The target was the mRNA interferase HicA from Sphingobacteriaceae.

Target sequence: MRSFTPKEIIAVLLANGFVLTRSKGSHQIFANAEKGLKTVVPMHHKDLKKGTLHSILKQADIDPDTL

Starting antibody Fv, numbered sequentially along each chain: VH: EVQLQQSGAELVRAGSSVKMSCKASGYGDALATYNWVKQRPGQGLEWIGYILNDAPVTKYNEKFKGKTTLTVDKSSSTAYMQLRSLTSEDSAVYFCARVDFGDDEPQLKYWGQGTTLTVSS VL: DISMTQGTSSLSARLGDRVTISCRASQDIDDLLNWYQQKPDGTVSLLIYYADELDSGVPSRFSGSGSGTDYSLTISTLEQEDIATYFCQQYFTPLRTFGGGTKLEIK

In silico complex, binder last:
């Protein structure tokens, strides 16, 4: 799986029915009402660390292979 | 501070198309959605859809899906909405509103001044 | 679709009054609700997001409350500049919907 920036993951979340609920510090909280899911995106300009990216996608129930 | 300047009022004939713009200024290269809202005279607000400024992500209210096309030019920080096959039902004020996905607080507060569209038969 | 109902389309109050505007969602929206103010000149601005969070710069006389399907906007002490139409709006789903609006007037 390639590297993703916060901007790129937000685009993926929005395409998958997530909405931004609120921000908390440098983190943005996204929810998908239909699936009952929540995930948190840390906001910075660098690529997300591999473990962080995996956690975001798992919490969002998004298959990394579809990216 | 985000500022949104919308294009001027339009008087157009029924059956034609119109394209209006929403230019953002006063900030950098933030990831954002441009949201569009319709308000008919003396009526409430109706959400049309949004477009993300840095990826091909759009969402449309199904009511408007055949009526509207949303586009964005990231280099000029300008969003566009095209309305086609105009009827008198399309006469309204159209607002744009921008949501920024930056490091700052939630950015649901920036609205343009509105563009008045009048459709004549 | 989630419909939003504001039971009162017009409300009259005196300066200094406590004013409450209600909004009901057709289903639980998990506090994902905004309040907007539209001034008589047509200008729209955000007042409250996430049901009860004041947007920065909004006077503290404004407050939001509620949960589930029932939400309220309160103005603790009505001022002349608060004469406007107030809209609730859900963002529980990507498809946003607004309430019909409540026009606030001075009597």

All structures and binding effects here were computed, and would need experiments to confirm them.

In the first step, heavy Y50D gave a looser predicted hold than the starting design, the initial incumbent. Tyr50 in CDR-H2 had only grazed the target's Leu14, and aspartate made no lasting contact. So light a touch hardly explained the loss, though a charge may have been unwelcome near that hydrophobic residue.

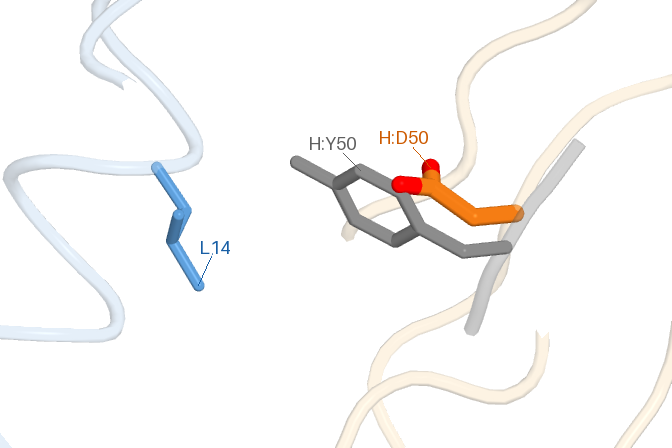
Heavy Y50D beside target Leu14, with the old side chain gray, the new one orange and the target blue. In every panel, a dashed line is a polar contact in that particular model; only those that persist from model to model count as bonds in the text.

Heavy F101L was predicted to make a far poorer binder than the incumbent. Phe101 in CDR-H3 had nestled against the target's Ile10 and Leu14 on a helix and Leu20 and Phe30 on the strands. Of these, leucine kept only Leu20, while its backbone hydrogen-bonded to target Gln28. Being hydrophobic was apparently not enough without the ring's breadth.

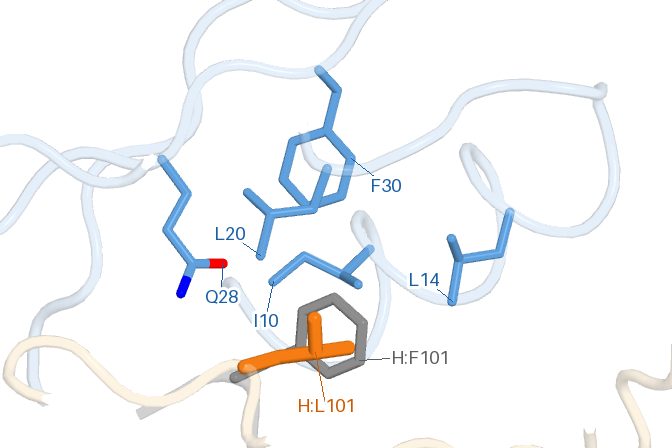
Heavy F101L with target Ile10, Leu14, Leu20, Gln28 and Phe30.

Heavy D103Y behaved in the model much like the incumbent and was not kept. Neither aspartate nor tyrosine at this CDR-H3 position settled against the target. Heavy Asp29 gained a salt bridge to target Lys7, without net benefit.

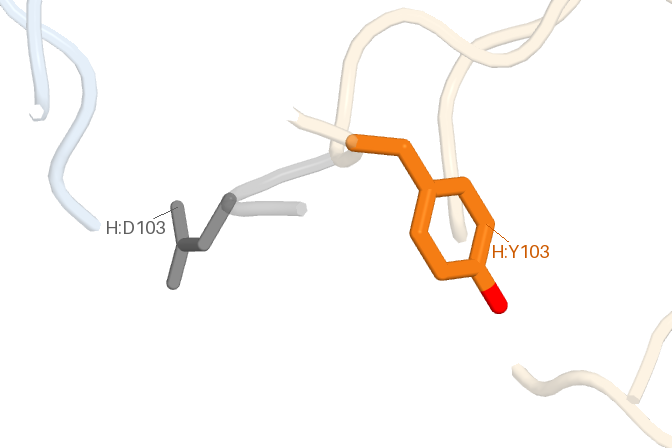
Heavy D103Y, with the old binder overlaid on the new pose and no target residue near enough to draw.

Judged against the incumbent, heavy F101V had a far looser predicted grip. Of the hydrophobic patch that phenylalanine covered, valine reached only target Ile10. Like leucine, it seemed too small to span helix and strands.

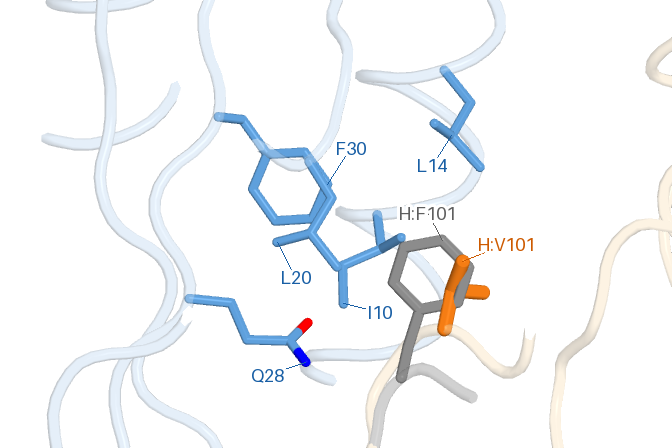
Heavy F101V with target Ile10, Leu14, Leu20, Gln28 and Phe30.

Heavy P106G was expected to weaken binding. Pro106 in CDR-H3 had brushed target Ser23, and glycine brushed Leu20 instead. With contacts so faint, the cost may have come from exchanging a rigid residue for a very flexible one.

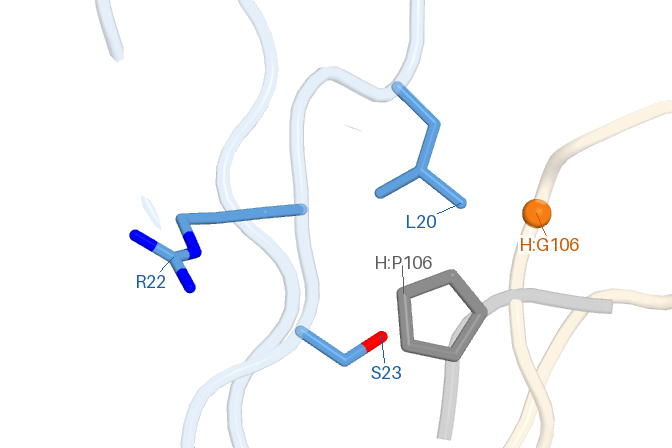
Heavy P106G with target Leu20, Arg22 and Ser23.

Heavy D103L was modelled as roughly equivalent to the incumbent, which stayed. Leucine skimmed target Ser23 and Gln28, where aspartate had made no consistent contact. Acidic, aromatic and aliphatic side chains all fared alike here, suggesting a position peripheral to the interface.

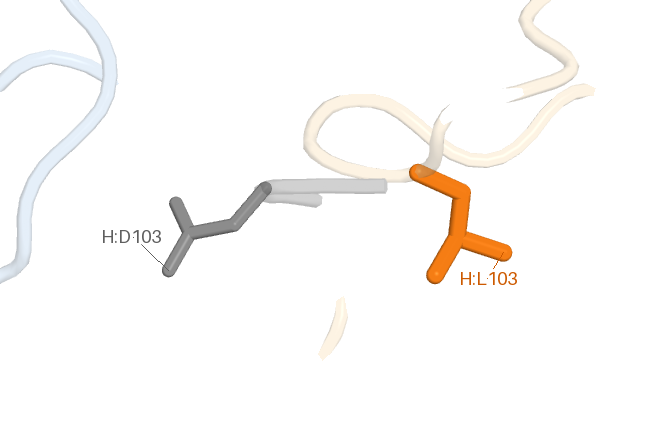
Heavy D103L, with the old binder overlaid on the new pose and no target residue close enough to show.

With heavy A55Y, the predicted hold was firmer, and this variant became the incumbent. Ala55 in CDR-H2 had just reached target Ala11, whereas tyrosine lay against Lys7, Glu8 and Ala11. The ring probably helped by covering unused helix surface, since the carbon stems of charged residues can also support an aromatic face.

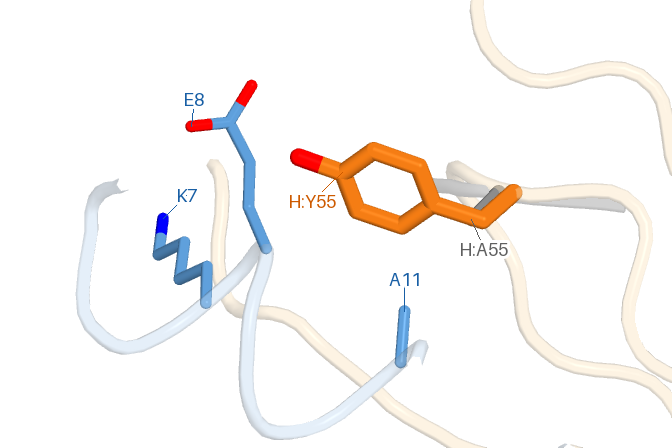
Heavy A55Y with target Lys7, Glu8 and Ala11.

Heavy G102Y was predicted to make a better binder still and was carried forward alongside A55Y. Gly102 in CDR-H3 had not engaged the target. Tyrosine rested against Lys7 and the loop residues Met43, His44 and His45, and hydrogen-bonded to the His44 backbone. This added surface apparently outweighed the loss of light Tyr91's hydrogen bond to the backbone of target Thr21.

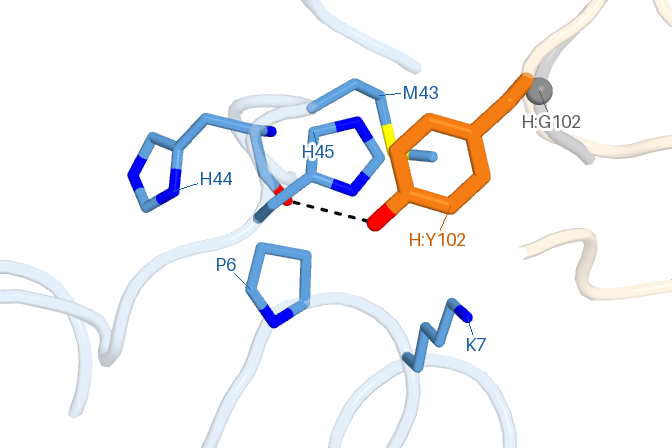
Heavy G102Y with target Pro6, Lys7, Met43, His44 and His45.

Heavy V57F behaved as a compromised binder in the prediction and was dropped. Val57 in CDR-H2 had fitted against target Ala11, Leu14 and Ala15, but phenylalanine lost Ala11. Heavy Tyr102 also stopped resting on His44. New links to target Lys7, a salt bridge from heavy Asp54 and a hydrogen bond from Tyr102 to its backbone, did not compensate. The ring was perhaps too bulky for this stretch of helix.

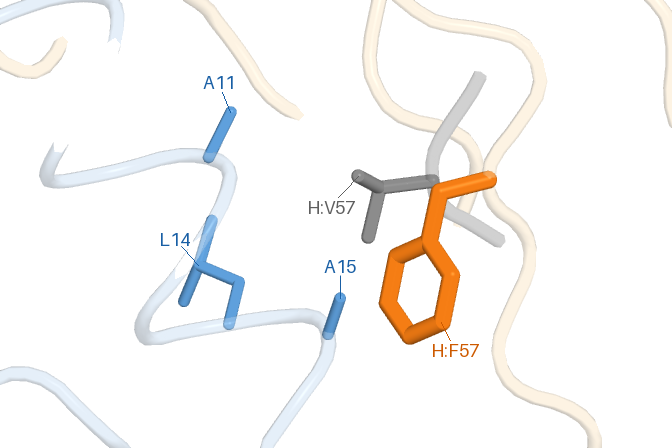
Heavy V57F with target Ala11, Leu14 and Ala15.

For heavy F101Y, the computed hold was neither firmer nor looser than the incumbent's, so phenylalanine stayed. Tyrosine preserved the contacts with target Ile10, Leu14, Leu20 and Phe30, along with the backbone hydrogen bond to Gln28 that Phe101 now made. Heavy Asp29 lost a salt bridge to Lys7 and heavy Tyr102 its side-by-side contact with His44, at no evident cost. Set beside leucine and valine, this pointed to the aromatic ring as the essential feature.

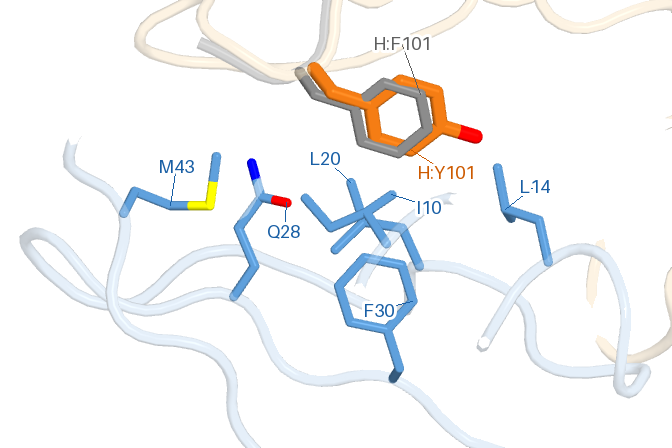
Heavy F101Y with target Ile10, Leu14, Leu20, Gln28, Phe30 and Met43.

Light Y50H left predicted binding essentially unchanged and was not adopted. Tyr50 in CDR-L2 had leaned on target Arg22, and histidine did the same while adding a hydrogen bond. An exposed hydrogen bond often only replaces one to water, which may be why it brought no gain.

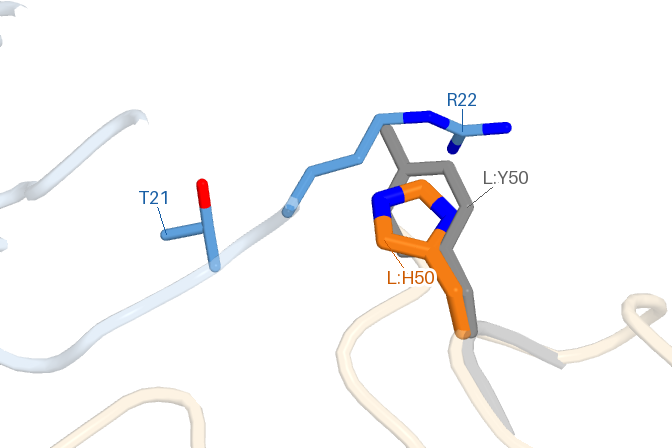
Light Y50H with target Thr21 and Arg22.

Heavy V99L emerged as an improved binder in the model and joined the incumbent's mutations. Neither valine nor leucine at this CDR-H3 position maintained contact with the target, so the contacts did not explain the gain. Better internal support for the loop was one untested possibility.

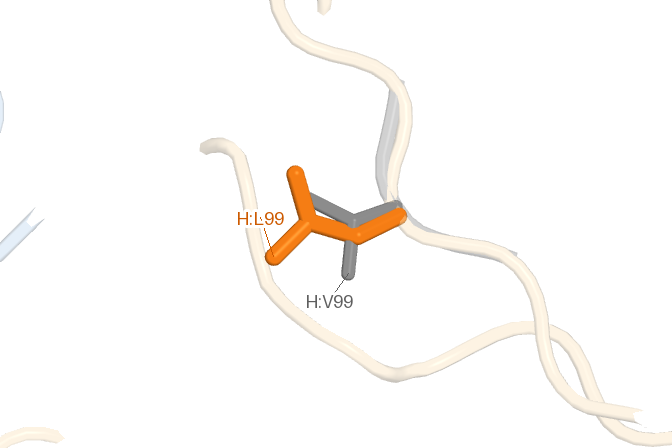
Heavy V99L, with no target residue within drawing range.

Against this new incumbent, heavy Y102F had about the same predicted grip and was set aside. Phenylalanine still met target Lys7, Met43 and His45 but, lacking a hydroxyl, gave up the hydrogen bond to the His44 backbone. The ring therefore seemed to supply most of the benefit, although a new hydrogen bond from light Tyr50 to target Arg22 could have masked a small loss.

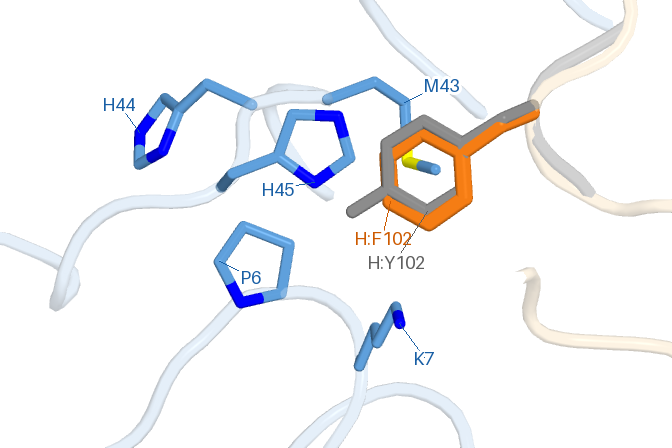
Heavy Y102F with target Pro6, Lys7, Met43, His44 and His45.

Light P94L was expected to leave affinity about where it was, and proline remained. Pro94 in CDR-L3 had sat against target Gly17 and Val19, while leucine kept only Val19. Elsewhere, heavy Lys59 gained contact with target Ala15 and a hydrogen bond to its backbone, and light Tyr91 settled onto Thr21. These shifts may have balanced out.

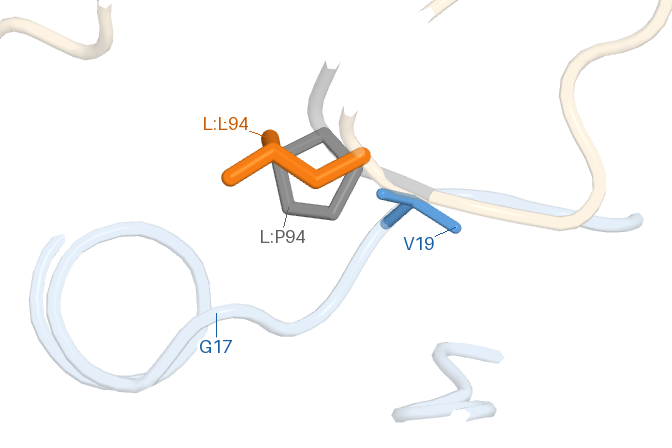
Light P94L with target Gly17 and Val19.

Heavy P106K was modelled as a weaker binder than the incumbent and was discarded. Pro106 by now lay snugly against target Leu20 and Ser23, but lysine only glanced off Ser23. Heavy Gln107 gained a hydrogen bond to the target's Leu20 backbone, and light Tyr91 contacted Thr21 and hydrogen-bonded to its backbone, yet neither made up the deficit. Since glycine had also done worse, proline probably contributed by shaping CDR-H3 as well as through contact.

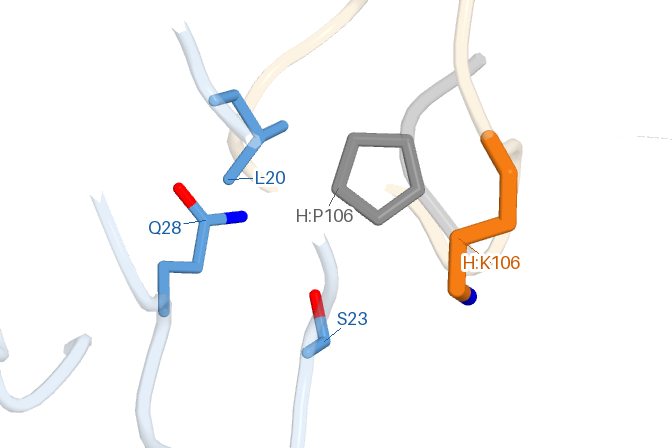
Heavy P106K with target Leu20, Ser23 and Gln28.

The best design overall carried heavy A55Y+V99L+G102Y. It was predicted to bind far better than the start, with a confidently modelled interface.

Final sequence: VH: EVQLQQSGAELVRAGSSVKMSCKASGYGDALATYNWVKQRPGQGLEWIGYILNDYPVTKYNEKFKGKTTLTVDKSSSTAYMQLRSLTSEDSAVYFCARLDFYDDEPQLKYWGQGTTLTVSS VL: DISMTQGTSSLSARLGDRVTISCRASQDIDDLLNWYQQKPDGTVSLLIYYADELDSGVPSRFSGSGSGTDYSLTISTLEQEDIATYFCQQYFTPLRTFGGGTKLEIK

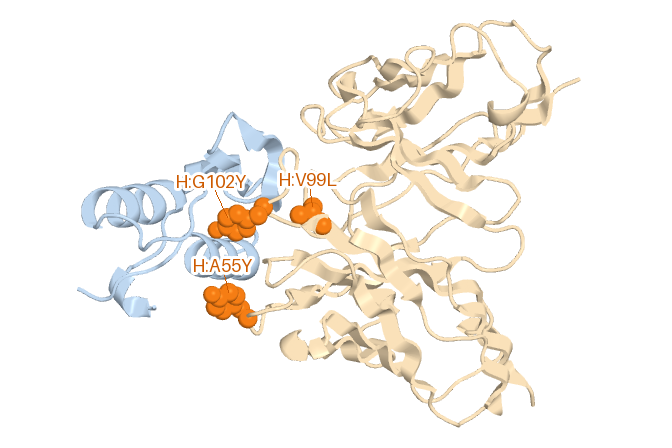
The final complex, with the target pale blue, the binder pale orange and the mutated side chains as orange spheres.

The predictions favored an interface centered on an aromatic ring at heavy 101, phenylalanine or tyrosine, bridging target Ile10, Leu14, Leu20 and Phe30. They rewarded another ring at heavy 102, facing Lys7 and the loop from Met43 to His45, and tyrosine at heavy 55 over Lys7, Glu8 and Ala11. They also preferred compact valine at heavy 57, proline at heavy 106 and, for reasons unclear, leucine at heavy 99.

Heavy Leu31 and Leu52, never varied, completed the cover of the target helix. On the light chain, Leu32 met target Thr21, Phe92 met Ala33, and Pro94 met Gly17 and Val19, while Tyr50 and a salt bridge from Glu53 engaged Arg22. Heavy 103 and light 50 and 94 tolerated the replacements tried.

The changes to avoid, by these predictions, were smaller aliphatic residues at heavy 101, a bulky ring at heavy 57, aspartate at heavy 50, and glycine or lysine at heavy 106. Extra hydrogen bonds and salt bridges did not reliably help, whereas rings placed over uncovered target surface did.